Interviewer: The target is an alpha/beta hydrolase from Flavobacteriaceae: MQLTIQKSKSLLSLIFLFLTFQVVAQDQNLTGSWEGTLTTQGVELPVIFNISKAEGGYSSTMDSPAQGATGIPMDETKVSGNEITILFQQSGIKYVAKLEGDKLQGTFYQAGLELPLKMTKVDK

The starting binder is a nanobody, numbered sequentially rather than by an antibody scheme: QVQLQESGGGLVQAGGSLRLSCAVSGIVSLILGMYWYRQAPGKQRELVAIINIFGSTDYADSAKGRFTISRDNTKNTVYLQMDNLKPEDTAVYYCNAQQLIGEYWGQGTQVTVSS

Computed backbone of the complex, before any changes:
Amino acid sequence: MQLTIQKSKSLLSLIFLFLTFQVVAQDQNLTGSWEGTLTTQGVELPVIFNISKAEGGYSSTMDSPAQGATGIPMDETKVSGNEITILFQQSGIKYVAKLEGDKLQGTFYQAGLELPLKMTKVDK
Amino acid sequence: QVQLQESGGGLVQAGGSLRLSCAVSGIVSLILGMYWYRQAPGKQRELVAIINIFGSTDYADSAKGRFTISRDNTKNTVYLQMDNLKPEDTAVYYCNAQQLIGEYWGQGTQVTVSS
Repeated sequence: MQLTIQKSKSLLSLIFLFLTFQVVAQDQNLTGSWEGTLTTQGVELPVIFNISKAEGGYSSTMDSPAQGATGIPMDETKVSGNEITILFQQSGIKYVAKLEGDKLQGTFYQAGLELPLKMTKVDK
Repeated sequence: QVQLQESGGGLVQAGGSLRLSCAVSGIVSLILGMYWYRQAPGKQRELVAIINIFGSTDYADSAKGRFTISRDNTKNTVYLQMDNLKPEDTAVYYCNAQQLIGEYWGQGTQVTVSS
């Protein structure tokens, strides 16, 4: 880490702007609506996670289109490096995934199930 | 809309057996797992057994070796076979159906084990 203070608020402003740019760029990679499909015994269940920046981290909501459910707030949305963990205790849901390119590659856990869940961001 | 109807509870002597049934009706294709819970007077509701849509099962320690959860998909019914019953198994037994979001509960059926 190079912290150079050369009597100038402009240099600190540039370093602050660079750090702000890095945070904004990382938010744009993870924020947005991510869609995928859980495949069970011949039943496909669409899942959407809507990930947004929150105070001090991330928050998310979940949609379950087959149930007509939208905007269900998740209890935790943790990001560590390229890994995201989403928890919803009320339904016993855990999603753990890695951001690989423009896709989330992960595993969905519920009711003793461990189901692959690949998600892509919904375009405008 | 899912409805759960429990049956098979009652009074049984210690060492005996009961088979509980949970009939499931409504939109069953969205159910990912079925649970049996129990609640004794003055105690918190506790998990007894789970069966998921792939047929995998798990049990609370208090139930292992004595209780068996099973499913008949042609009848949309989940069972709890309870063997070698003890007075401490006395409780209201509840069936639970878990969807992706949300869950449904039955009304409960009383099991009373006398010594």

Where do they meet?

Designer: The binder's CDR3 lies against a hydrophobic patch around the target's Met62, Phe88 and Phe108, while CDR1 and CDR2 meet its Leu113 and nearby residues. All structures and outcomes here are computed predictions, not measurements. Each trial is compared with the template, the best design so far.

Interviewer: Take L32M, in CDR1. The leucine rests on the target's Leu45 and Leu113.

Designer: It ranks better and becomes the template. Methionine keeps both contacts and adds the target's Gln110, probably through its longer reach, though binder Ile53 loses a backbone hydrogen bond.

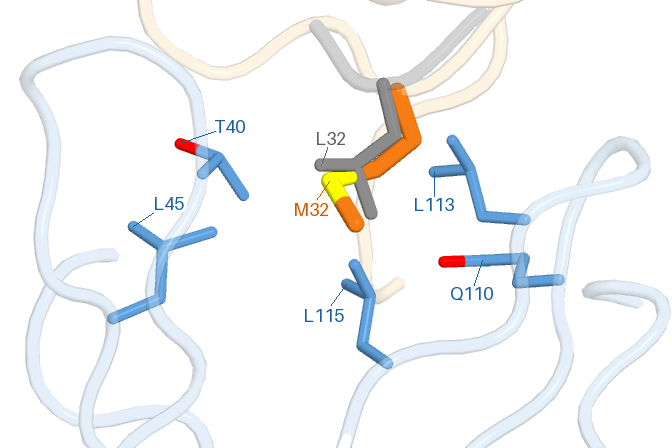
L32M near the target's Leu45, Gln110 and Leu113, with the old side chain gray, the new orange and target residues blue. Throughout, dashed lines are the polar contacts of just the one model drawn; a bond that most other predictions lack is treated as absent in the text.

Interviewer: What about F54V with Q98R? In CDR2, Phe54 covers the target's Thr40, Gln41, Leu113 and Leu115; in CDR3, Gln98 meets its Ser91.

Designer: The pair is expected to hurt. Valine keeps only Gln41 and Leu113, and arginine just grazes Ser91. Either loss could be responsible.

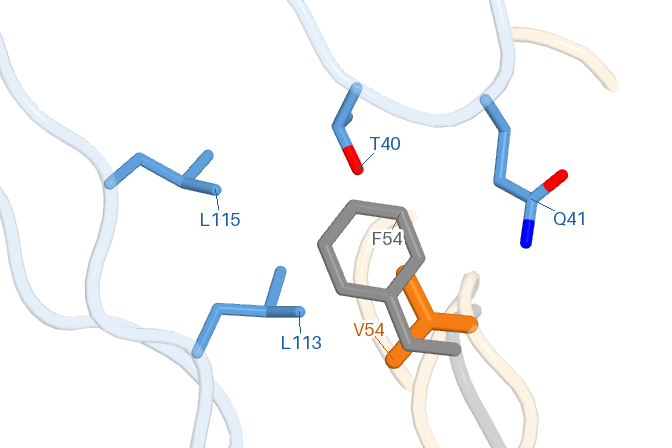
F54V beside the target's Thr40, Gln41, Leu113 and Leu115.

Interviewer: And F54L with S29E, where CDR1's serine only brushes the target's Val43?

Designer: That is a better predicted binder, so both swaps carry forward. Glutamate still hardly reaches Val43, and leucine touches the same residues valine did, so the contacts don't explain the gain.

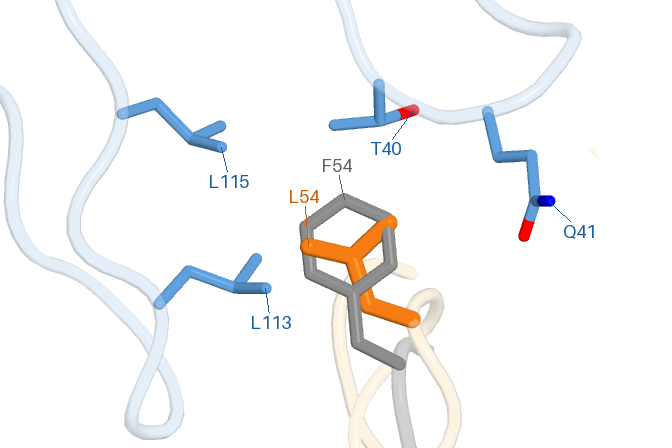
F54L beside the target's Thr40, Gln41, Leu113 and Leu115.

Interviewer: In CDR3, Leu100 sits on the target's Met62 and Phe108, and Ile101 on its Met62, Ile72 and Phe88. What do L100R and I101P do?

Designer: They rank far worse, with no reliable docking. Arginine brings charge to a greasy patch, and proline lacks a backbone NH; either might be disruptive.

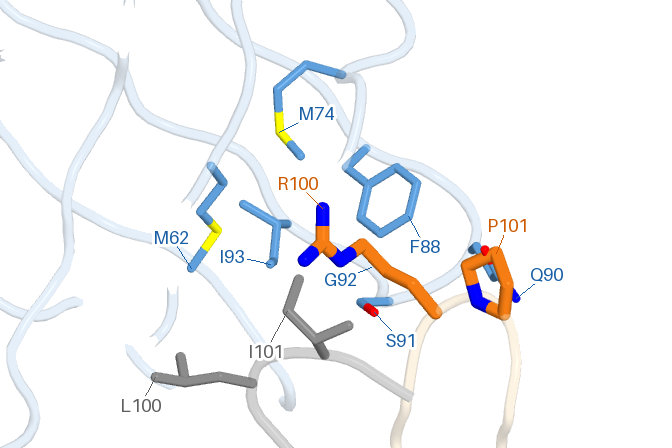
L100R and I101P overlaid on the template's pose, near the target's Met62, Phe88 and Ile93.

Interviewer: Consider Y35F with G102V. Binder Tyr35 touches the target's Ala111, and Gly102's backbone hydrogen-bonds to its Ser91.

Designer: Binding is much less likely, by the model. Phenylalanine keeps Ala111, but the Ser91 bond disappears, as do backbone bonds from binder residues 99 and 101, though 99 forms another. Valine may distort CDR3, but its effect isn't isolated.

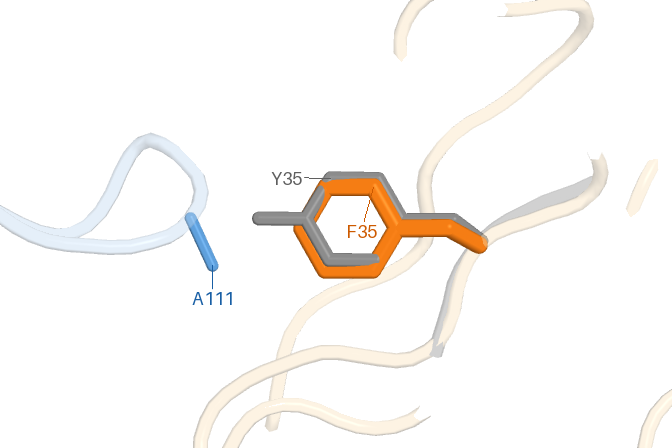
Y35F beside the target's Ala111.

Interviewer: How about L54H alone? The leucine contacts the target's Gln41 and Leu113.

Designer: It ranks about the same, and leucine stays. Histidine retains only Leu113, suggesting the Gln41 contact is dispensable.

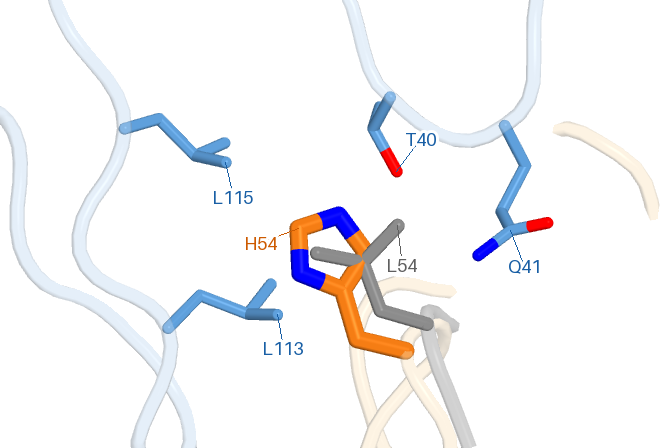
L54H near the target's Gln41 and Leu113.

Interviewer: Take I53S with Q99L. CDR2's Ile53 leans on the target's Thr40 and Leu113, and CDR3's Gln99 hydrogen-bonds to its Gln67 and Gln110.

Designer: Together they are expected to help, and both enter the template. Serine's hydroxyl suits the polar Thr40, forming a hydrogen bond. Leucine lies against Gln67 and keeps the backbone bond to Gln110. Binder Glu29 also settles onto the target's Val43, while Met32 leaves its Leu45. Neither swap can take sole credit.

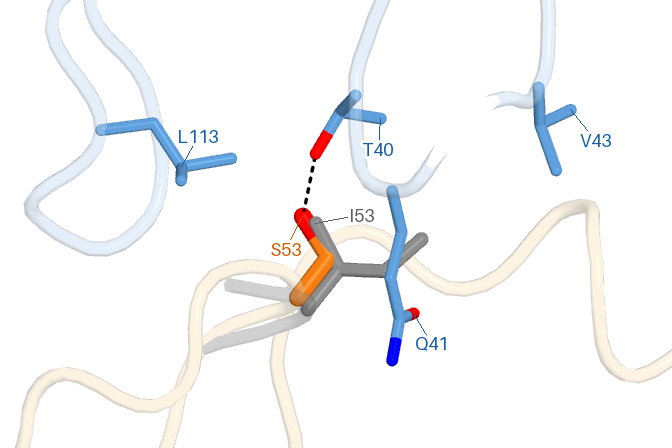
I53S near the target's Thr40, Gln41 and Leu113.

Interviewer: What if S53E and L99P replace those partners of the target's Thr40 and Gln67?

Designer: The result is a poorer predicted binder. Glutamate bonds to both Thr40 and Gln41, but proline gives up Gln67, and binder Leu54 and Leu100 lose some packing. Those losses may outweigh the added hydrogen bonds.

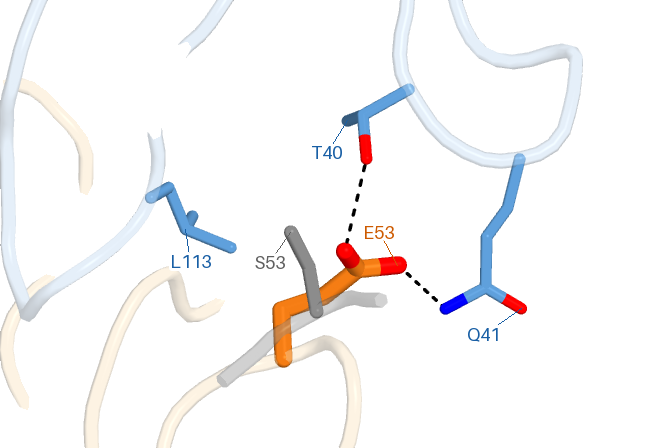
S53E beside the target's Thr40 and Gln41.

Interviewer: Binder Leu100 now nestles among the target's Leu38, Leu45, Met62 and Phe108, with backbone bonds to Ser91 and Gln110. What does L100K do?

Designer: It ranks far worse, and no dependable complex emerges. Burying a charge in that hydrophobic pocket is the likely cost.

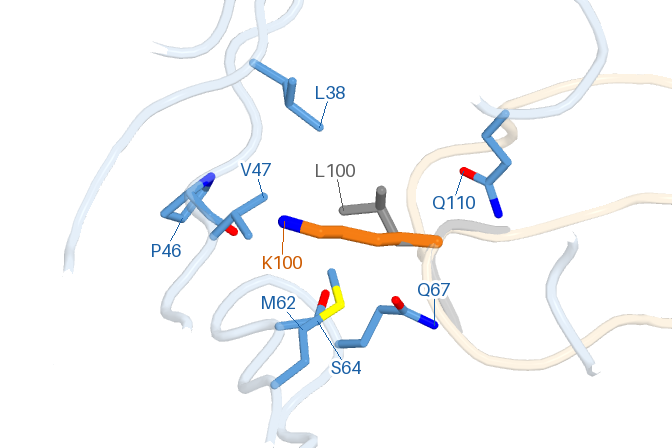
L100K overlaid on the template's pose, near the target's Leu38, Val47 and Met62.

Interviewer: And N52W with G102S? CDR2's Asn52 bonds to the backbone of the target's Ala111 and touches Leu113, while Gly102 holds its Ser91.

Designer: They are expected to hurt badly, leaving the binder's placement uncertain. Tryptophan may be too bulky, or position 102 may need glycine's flexibility.

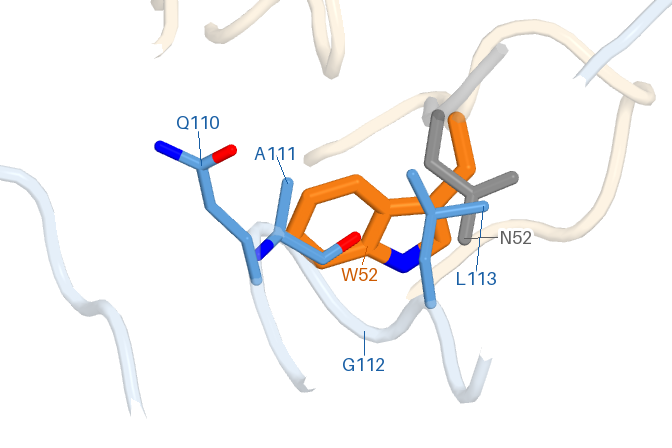
N52W overlaid on the template's pose, near the target's Ala111, Gly112 and Leu113.

Interviewer: Consider S53D with L54F. Both binder residues currently meet the target's Thr40, and Leu54 also touches its Leu113.

Designer: This ranks worse. Phenylalanine adds the target's Gln41 and Leu115, but aspartate abandons Thr40 for Gln41's backbone. Losing the Thr40 bond might matter, though the swaps can't be separated.

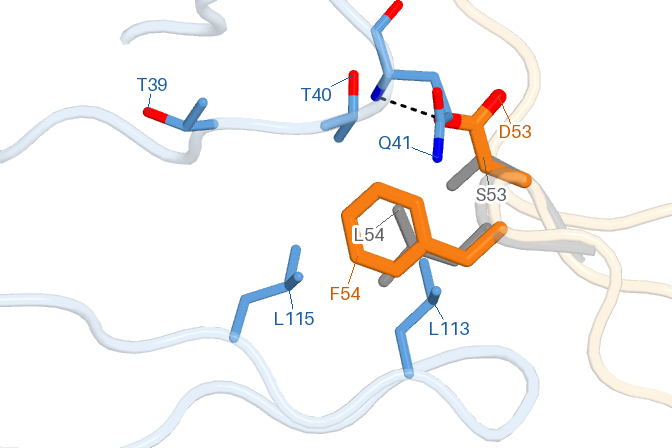
S53D and L54F near the target's Thr40, Gln41, Leu113 and Leu115.

Interviewer: What about L100M, in the pocket where leucine meets the target's Leu38, Leu45, Met62 and Phe108?

Designer: Predicted binding is essentially unchanged, so the template stands. Methionine trades Phe108 for the target's Val47 and keeps both backbone bonds. A flexible hydrophobic chain apparently fits too.

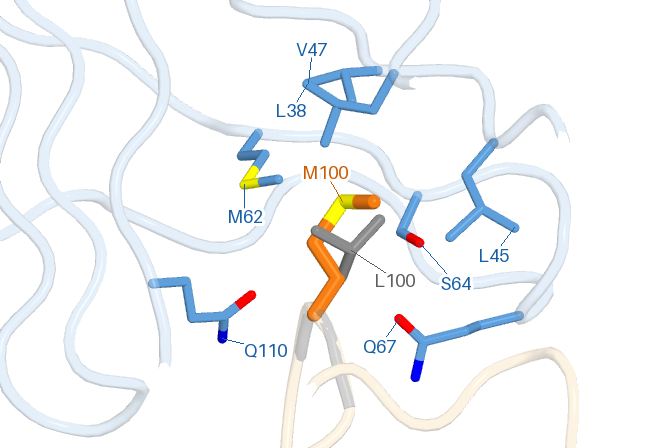
L100M among the target's Leu38, Leu45, Val47 and Met62.

Interviewer: And L100F there, with I101V shortening the neighbor that touches the target's Met62, Ile72 and Phe88?

Designer: That pair is less likely to bind, by the model. The ring reaches additional target residues, including Ser64 and Ile93, but loses Leu45 and the Ser91 bond. Valine packs against Ile72 alone. Both changes could loosen the fit.

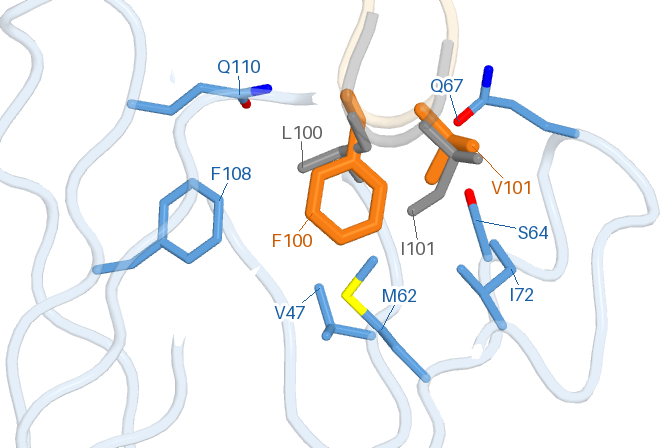
L100F and I101V near the target's Met62, Ser64, Ile72 and Phe108.

Interviewer: How does L100Y fare alone, replacing the same pocket leucine?

Designer: It is a much poorer predicted binder. Tyrosine makes the same contacts as phenylalanine and also loses the Ser91 bond. The ring may displace the backbone, and burying a hydroxyl may add a penalty.

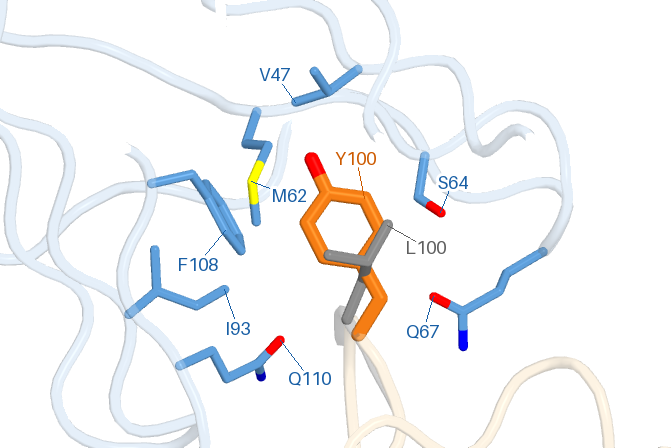
L100Y among the target's Val47, Met62, Ile93 and Phe108.

Interviewer: Suppose L100Y comes with L99R, replacing the leucine against the target's Gln67.

Designer: That ranks far worse as well. Arginine scarcely meets Gln67, tyrosine loses the target's Met62 and Ser91, and binder Ser53 loses its Thr40 bond. Tyrosine alone could account for the drop.

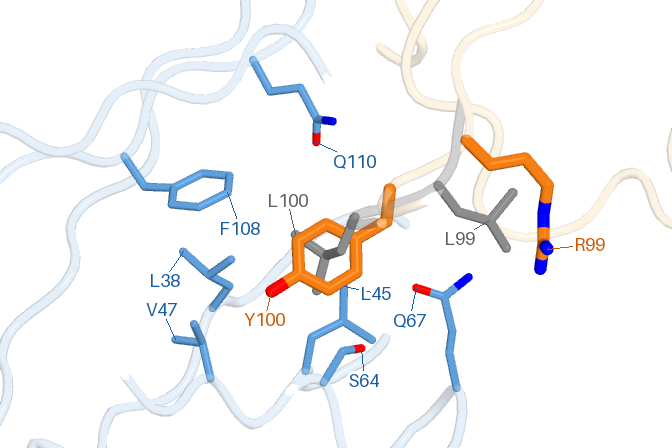
L99R and L100Y near the target's Leu45, Gln67, Phe108 and Gln110.

Interviewer: What about G33E? This CDR1 glycine only skims the target's Ala111.

Designer: The swap is expected to hurt greatly. Glutamate bonds to the backbone of the target's Gly112, but binder Ile50 and Asn52 lose their hold on Ala111. Glycine probably leaves room for that loop to approach.

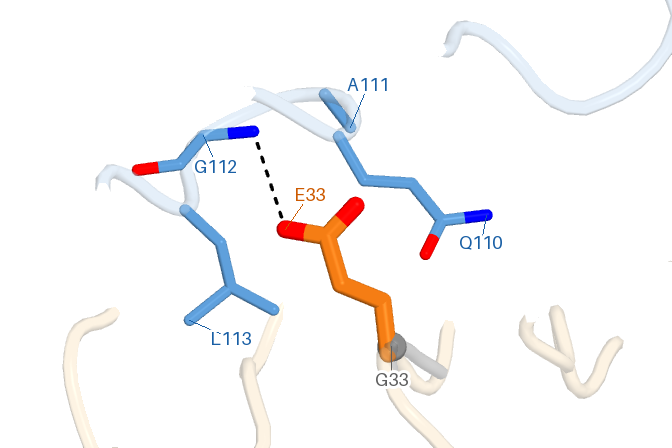
G33E beside the target's Ala111 and Gly112.

Interviewer: And L30M with L54Y? CDR1's Leu30 touches the target's Gln67, and Leu54 its Thr40 and Leu113.

Designer: They rank worse. Methionine adds the target's Ala66, and tyrosine adds its Leu115 and a bond to Gln41's backbone, so the contacts offer no explanation.

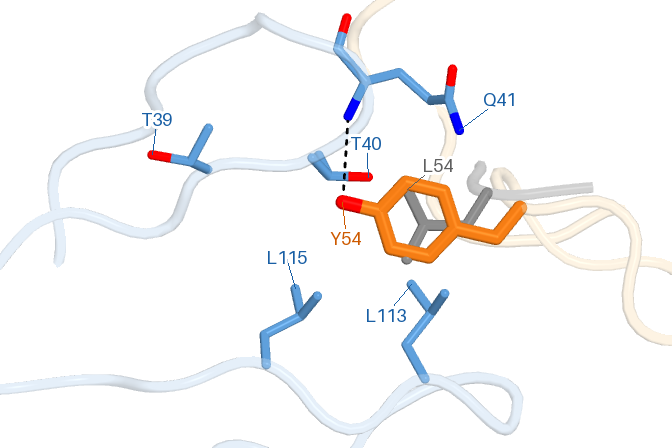
L54Y near the target's Thr40, Gln41, Leu113 and Leu115.

Interviewer: Which design is best overall?

Designer: The one carrying S29E, L32M, I53S, F54L and Q99L. It ranks far better than the start, with a confidently predicted interface: QVQLQESGGGLVQAGGSLRLSCAVSGIVELIMGMYWYRQAPGKQRELVAIINSLGSTDYADSAKGRFTISRDNTKNTVYLQMDNLKPEDTAVYYCNAQLLIGEYWGQGTQVTVSS

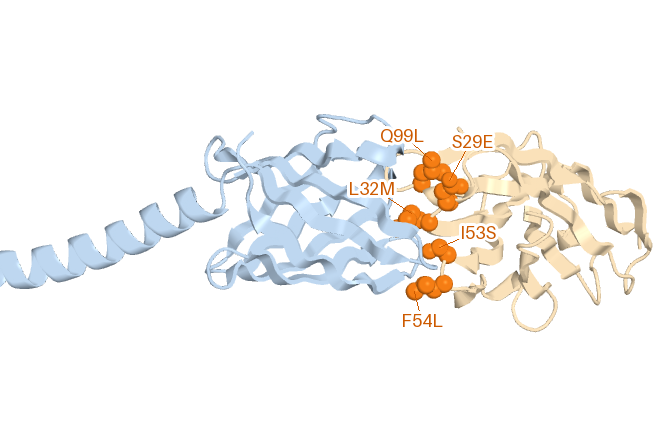
The final complex, target pale blue and binder pale orange, with changed side chains as orange spheres.

Interviewer: So what does this target want from a binder?

Designer: The predictions favor leucine or methionine at binder position 100, filling the hydrophobic pocket, with Ile101 alongside and CDR3 backbone bonds to the target's Gln67, Ser91 and Gln110. They favor Met32 against the target's Gln110 and Leu113, and Gly33 leaving space for Asn52 to hold its Ala111. Ser53, Leu99, Glu29, Leu54 and Gly102 belong to the preferred design, though their separate contributions are uncertain and histidine also serves at 54. They disfavor charge or aromatic rings at 100, glutamate at 33, and extra contacts gained at the expense of that core.